# Redesigning a nanobody against leucine-responsive regulatory protein

The target is leucine-responsive regulatory protein: MKTVSAVELDGTDRKMLRLLQQDGRMTNADLARQVALSESACLRRLRALEAAGVVDHYAAVISERAVGLPISVFVTVTLSSQSEAVLTAFEQAVAAAPEVMECYLMTGGADYLLRLVVRDVDDLERVHAKTLTRLPGVHRVSSSVAMRSVVKRGALPV

The starting nanobody, numbered sequentially along its chain: QWQLVESGGGLVQAGGSLRLSCTASGFTISDYDFGWYRQTAGNEREWVAFIQSDGSTVYADSVKGRFTISRDNAKNTVYLQMNSLKPEDTAVYYCATFKKRRGWSVSWGQGTPVTVSS

Here is the predicted structure of the unmutated complex.
Amino acid sequence: MKTVSAVELDGTDRKMLRLLQQDGRMTNADLARQVALSESACLRRLRALEAAGVVDHYAAVISERAVGLPISVFVTVTLSSQSEAVLTAFEQAVAAAPEVMECYLMTGGADYLLRLVVRDVDDLERVHAKTLTRLPGVHRVSSSVAMRSVVKRGALPV
Amino acid sequence: QWQLVESGGGLVQAGGSLRLSCTASGFTISDYDFGWYRQTAGNEREWVAFIQSDGSTVYADSVKGRFTISRDNAKNTVYLQMNSLKPEDTAVYYCATFKKRRGWSVSWGQGTPVTVSS
Repeated sequence: MKTVSAVELDGTDRKMLRLLQQDGRMTNADLARQVALSESACLRRLRALEAAGVVDHYAAVISERAVGLPISVFVTVTLSSQSEAVLTAFEQAVAAAPEVMECYLMTGGADYLLRLVVRDVDDLERVHAKTLTRLPGVHRVSSSVAMRSVVKRGALPV
Repeated sequence: QWQLVESGGGLVQAGGSLRLSCTASGFTISDYDFGWYRQTAGNEREWVAFIQSDGSTVYADSVKGRFTISRDNAKNTVYLQMNSLKPEDTAVYYCATFKKRRGWSVSWGQGTPVTVSS
């Protein structure tokens, strides 16, 4: 079961989460020490947080620039049809497009907001022509290139 | 475990037809949506057609009127009928299905190559 449980977090749980968000590879011994628990008590708490879905998963955070994908592009998409079939097809096609990092169904007039990562300006033109405009039901695409990243946090304020 | 196996690809002359099959094992397709994609060397996979569990279909502009996606739940199989084939339809064709857990995730088949000669 992957559903996030309605669980209340105490101060110890919150401190564990803050530490893990800074170093997901820290040992249970180090974590226990920093939260003033025995190693067994710390492990039980961590396993409970994982089981409840509070800790969603562990993954490395990779530098986009270091792997040659330094440009973020924010794309607003408007679809020509509001039929359930077209919306579902669009969302599924987006899930199958690896250059799309995030995609949100928006409230209000806009249908979807996407964030893409691309290699350079020529790559952006290719992605626009060959990926974005070929997605199911696309009527209008508006792209904005991020000039620089000002804040991009991985750690939630718990 | 979920598996998708594509078949029916091959070499065909321009103007000809092929029927691709995508057979599922490890699950029953009746409640799931499927798509066909294609990929040429050095490019990303391109969406071709979708079919939803209720039979609703959506097609890419490049294949409308020439390709037909269909499903046979009793045979646990999804088809792509490709008519009036052109050399630009040459690609490896992939079947995909989708799960929604915390967002959409995709399960792919292994691909079946299609070559359309002029």

Every structure and binding outcome here comes from computational prediction, and none has been measured.

## Step 1

Q: What's the binding outcome of Q52V, R102K and W104L in the nanobody?

A: A large predicted reduction. In the starting binder, CDR2's Gln52 rests against target Ala85. In CDR3, Arg102 forms a salt bridge with target Asp56, while Trp104 covers target Thr88, Glu91 and Gln92 and hydrogen-bonds to Glu91. The variant has no reliable pose. Losing the broad tryptophan ring may matter, but the three swaps cannot be separated.

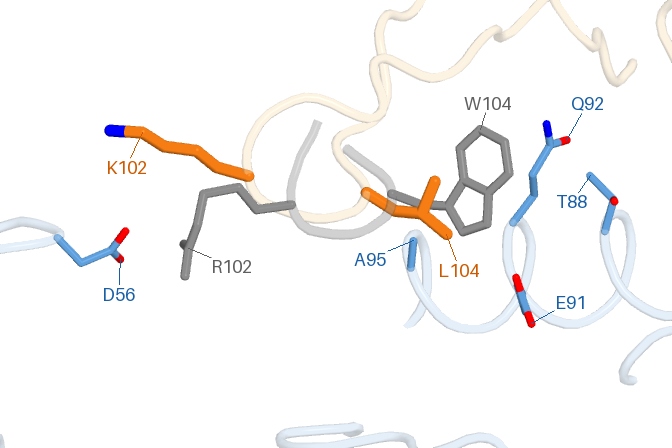
W104L and R102K near target Asp56, Thr88, Glu91 and Gln92, with old side chains gray, new ones orange and target residues blue. Here and below, any dashes link polar atoms that lie close in one sampled model; the text goes by what most predictions agree on, which may be fewer bonds.

## Step 2

Q: Is D33T with W104Q likely to harm binding?

A: Yes, the predicted harm is severe. CDR1's Asp33 hydrogen-bonds to target Gln92, which threonine may not reach, and glutamine lacks the flat aromatic face of binder Trp104. Either could explain why the variant cannot be placed with confidence.

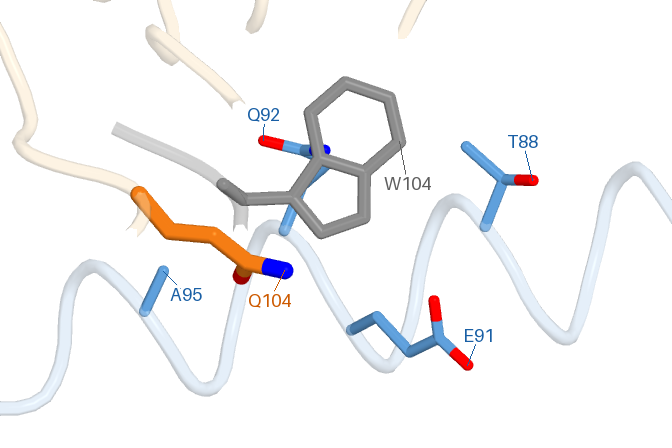
W104Q beside target Thr88, Glu91, Gln92 and Ala95.

## Step 3

Q: Is it true that R102A with V106I would leave binding unaffected?

A: No, predicted binding drops. Alanine cannot pair with target Asp56, and isoleucine adds bulk where CDR3's Val106 meets target Ala95 and Ala96. Without a dependable model of the complex, the cause stays open.

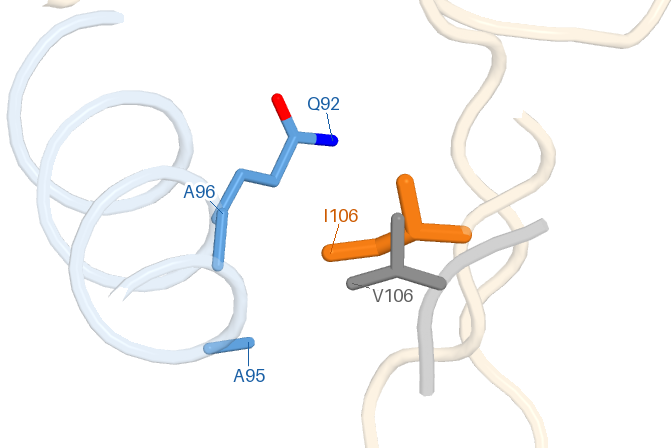
V106I beside target Gln92, Ala95 and Ala96.

## Step 4

Q: Could you tell me whether D33L with F50E loses or gains affinity relative to the running best?

A: It loses a great deal of predicted affinity. CDR2's Phe50 lies against target Ala89, Gln92, Ala93 and Pro136, a mostly nonpolar patch where burying glutamate's charge is probably costly. Leucine also cannot make binder Asp33's hydrogen bond. No convincing pose emerges.

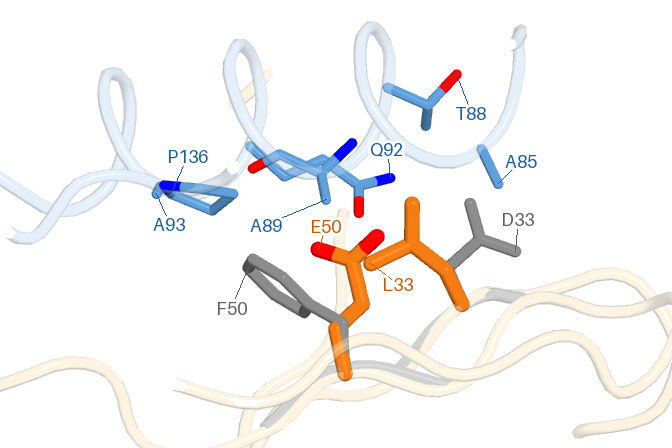
F50E and D33L, laid onto the earlier design's pose, near target Ala89, Gln92, Ala93 and Pro136.

## Step 5

Q: What happens to binding with F50Y and F98Y?

A: It is predicted to fall sharply. Binder Phe50 and CDR3's Phe98 both touch target Gln92, and each swap adds only a hydroxyl. Perhaps one lacks room or a hydrogen-bond partner, though the structure is too uncertain to say.

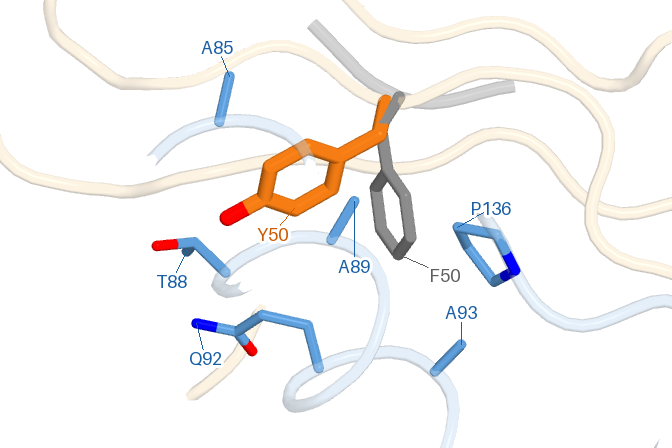
F50Y among target Ala89, Gln92, Ala93 and Pro136.

## Step 6

Q: Are F50V, Q52M and F98S likely to be harmful?

A: Yes, predicted binding is far weaker, with no settled pose. Two binder rings that meet target Gln92 give way to small side chains, plausibly leaving gaps. Methionine also replaces a polar amide beside target Ala85.

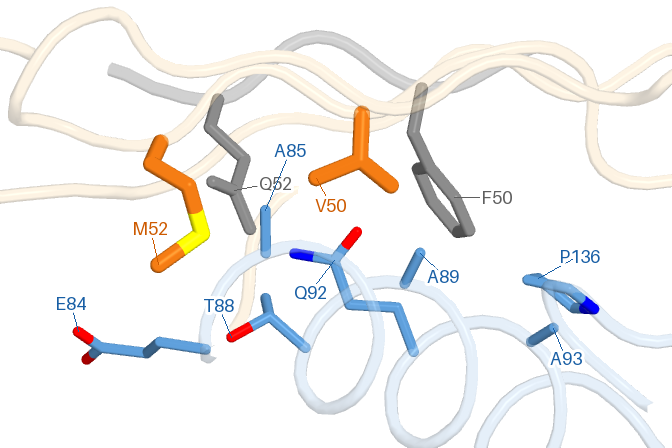
F50V and Q52M near target Glu84, Ala85, Ala89 and Gln92.

## Step 7

Q: Would F50Y with F98M leave binding unaffected?

A: No, binding is expected to drop. The loss is milder than in step 5, which differs only at binder position 98, so flexible methionine may fit beside target Gln92 better than tyrosine does. The new contacts cannot be assigned reliably.

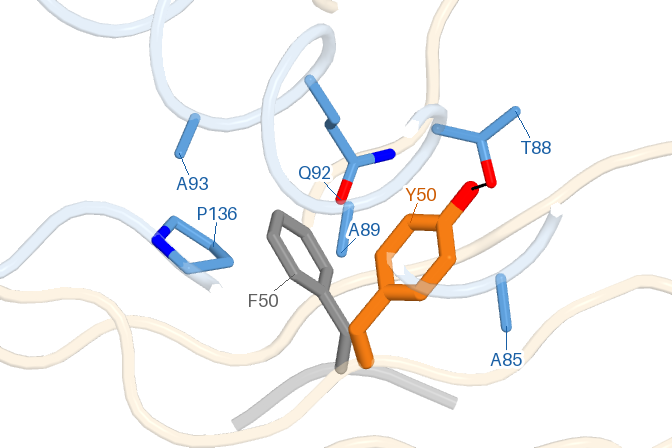
F50Y beside target Thr88, Ala89, Gln92 and Ala93.

## Step 8

Q: Can anyone tell me whether D33L, F50V and V58I together lose or gain affinity?

A: They lose heavily in the prediction. The binder gives up Asp33's hydrogen-bonding group and Phe50's ring, while CDR2's Val58, which touches target Ala89, grows larger. With no trustworthy pose, the blame cannot be divided.

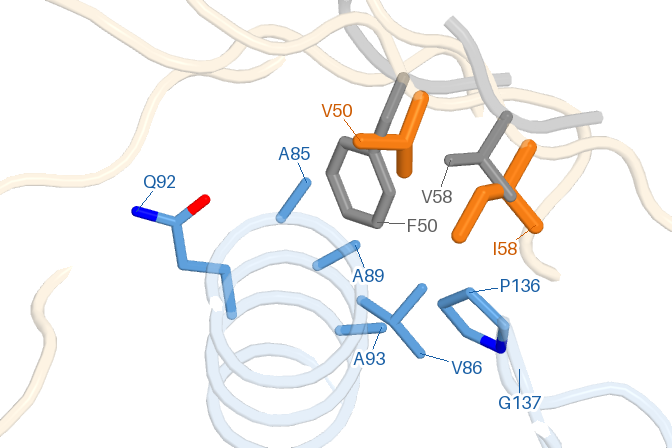
V58I and F50V near target Val86, Ala89, Gln92 and Pro136.

## Step 9

Q: What's the binding outcome of S56Y with R102S?

A: A large predicted reduction, so the starting design remains the running best. CDR2's Ser56 only grazes target Ala85, and tyrosine may be too bulky there. Serine also removes the charge that pairs binder Arg102 with target Asp56. The variant's placement is too doubtful to distinguish these effects.

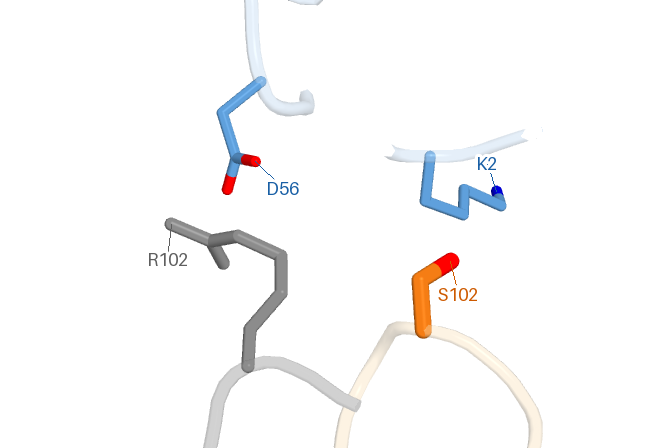
R102S, laid onto the earlier design's pose, near target Lys2 and Asp56.

## Step 10

Q: Are S53K, S56A and K100R likely to harm binding?

A: No, they are predicted to help, and all three carry forward into the new running best. In CDR2, Lys53 has no steady target partner, and Ala56 brushes target Ala85, both like the serines they replace. CDR3's Arg100 just reaches target Met1, where lysine had no lasting contact.

Elsewhere, binder Val58 gains contact with target Val86, and binder Arg102 now leans on and hydrogen-bonds to target His57. Binder Trp104 loses its hydrogen bond to target Glu91. The benefit may therefore be indirect, and no single swap can claim it.

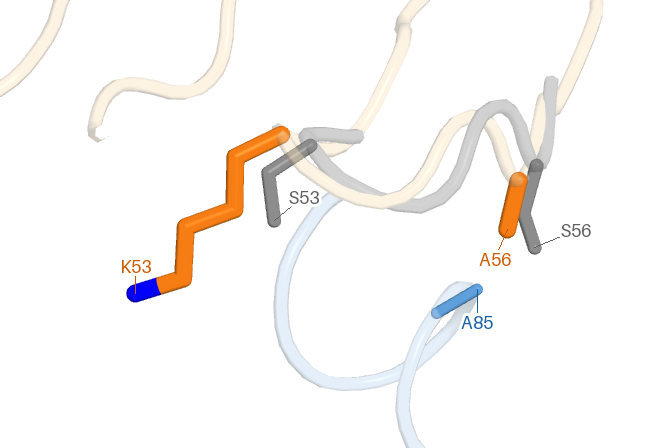
S56A and S53K shown with target Ala85.

## Step 11

Q: Is it true that R100K with R101K would leave binding unaffected?

A: Yes, predicted binding is essentially unchanged, and the running best stays. Both CDR3 swaps keep a positive charge. Binder position 100 loses only its faint touch on target Met1, and position 101 has no steady contact either way.

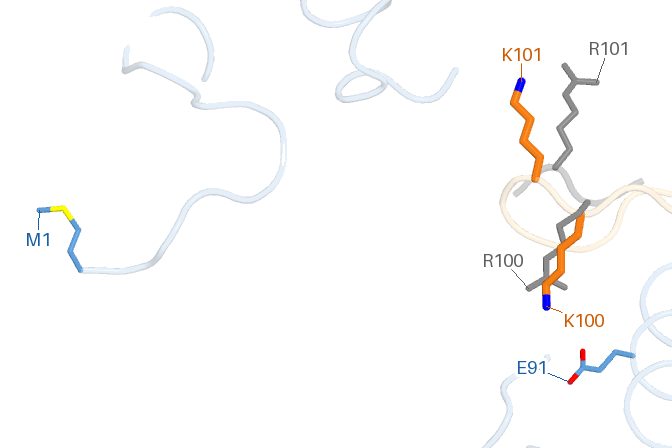
R100K and R101K shown with target Met1 and Glu91.

## Step 12

Q: Would you tell me whether Q52L, R100K and R101K lose or gain affinity relative to the running best?

A: They lose predicted affinity. The lysine swaps were neutral in step 11, which points to Q52L. In the running best, Gln52 hydrogen-bonds to target Glu84 and touches Ala85, whereas leucine meets target Ala85 and Thr88. Binder Val58 also loses target Val86, and binder Arg102 loses target His57. A greasy side chain may sit poorly near the acidic Glu84 and shift the binder.

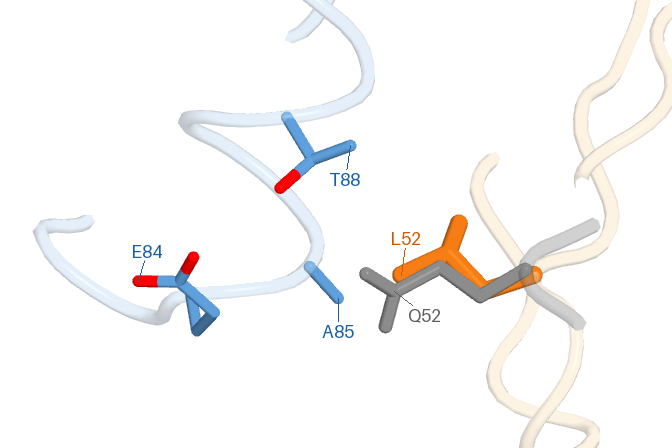
Q52L beside target Glu84, Ala85 and Thr88.

## Step 13

Q: What do F50L, V58A and F98L do to binding?

A: They reduce it steeply in the prediction, leaving no credible pose. In the running best, Phe50 covers target Thr88, Ala89 and Gln92, Val58 covers target Ala85, Val86 and Ala89, and Phe98 meets target Gln92. All three replacements are nonpolar but smaller, suggesting that size and shape matter as well as hydrophobicity.

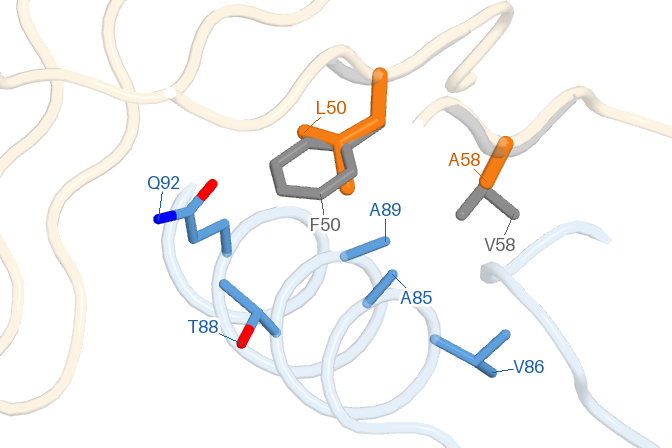
F50L and V58A, laid onto the earlier design's pose, near target Ala85, Val86, Ala89 and Gln92.

## Step 14

Q: Is Q52R with V58L likely to be harmful?

A: No, it is predicted to be neutral, and neither swap is kept. Binder Arg52 lies against target Glu84 and Ala85 without glutamine's hydrogen bond. Binder Leu58 retains only target Val86 of valine's partners, and binder Phe50 loses target Gln92. Arginine's charge near Glu84 might offset these losses.

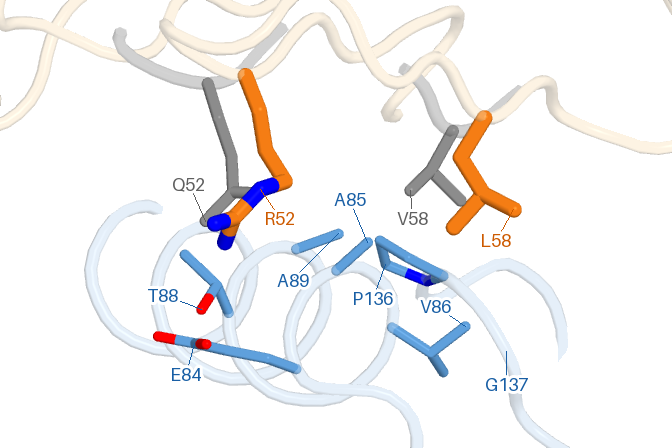
V58L and Q52R near target Glu84, Ala85, Val86 and Ala89.

## Step 15

Q: Would Q52S with R102G leave binding unaffected?

A: No, predicted binding rises, and both swaps are kept. Binder Gln52 had engaged target Glu84 and Ala85, and binder Arg102 had engaged target Asp56 and His57, yet neither replacement makes a steady contact. Binder Phe50 gains target Ala85 and loses Gln92, while binder Val106 loses target Ala95.

These contacts do not explain the gain. Smaller side chains or a more flexible CDR3 might let the binder settle better, but neither swap is tested alone.

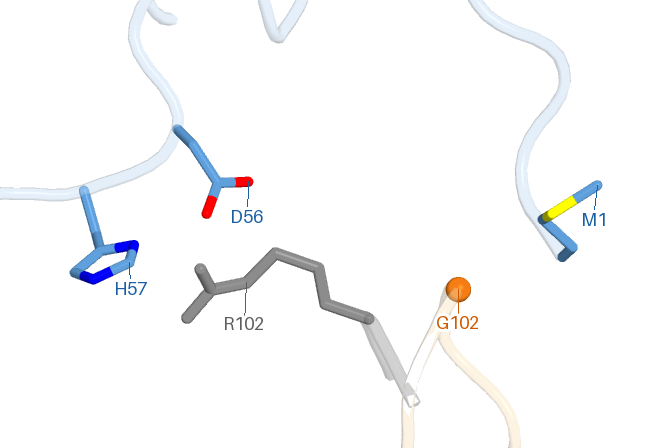
R102G near target Met1, Asp56 and His57.

## What this target wants

The best design overall carries Q52S, S53K, S56A, K100R and R102G: QWQLVESGGGLVQAGGSLRLSCTASGFTISDYDFGWYRQTAGNEREWVAFISKDGATVYADSVKGRFTISRDNAKNTVYLQMNSLKPEDTAVYYCATFKRRGGWSVSWGQGTPVTVSS

It is predicted to bind far better than the start, with moderate confidence in its modelled interface.

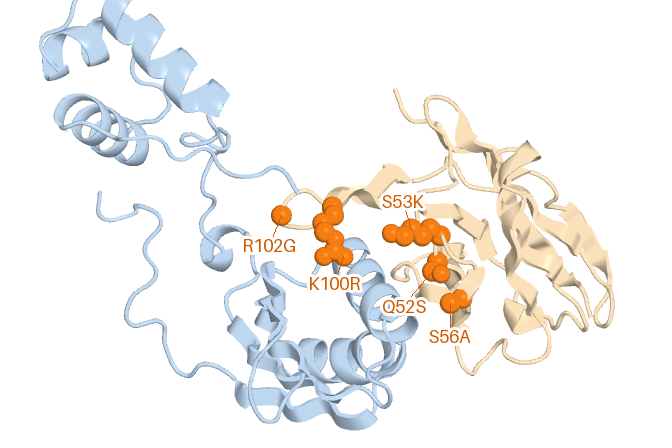
The whole final complex, with the target pale blue, the binder pale orange and side chains that differ from the start as orange spheres.

The predictions favor a largely aromatic binder face against the target's alanine-rich helix from Ala85 to Ala96. Binder Phe50 and Val58 cover the end around target Ala85 and Ala89. Binder Phe98 and Trp104 meet target Gln92, to which binder Asp33 hydrogen-bonds. Framework residues Tyr37, Trp47 and Trp108 extend the face over target Ala93, Ala96 and Pro136, and binder Glu44 pairs with target Arg126, though none of these four is varied.

The predictions favor keeping binder Asp33, Phe50, Phe98 and Trp104. Every variant that alters one fares worse, although always with several swaps at once. At the binder's edges, they favor a polar residue over a greasy one at 52, a small one at 56, and glycine at 102 alongside Ser52, where the salt bridge to target Asp56 is dispensable. They argue against shrinking the central rings or adding hydroxyls or charge at those positions.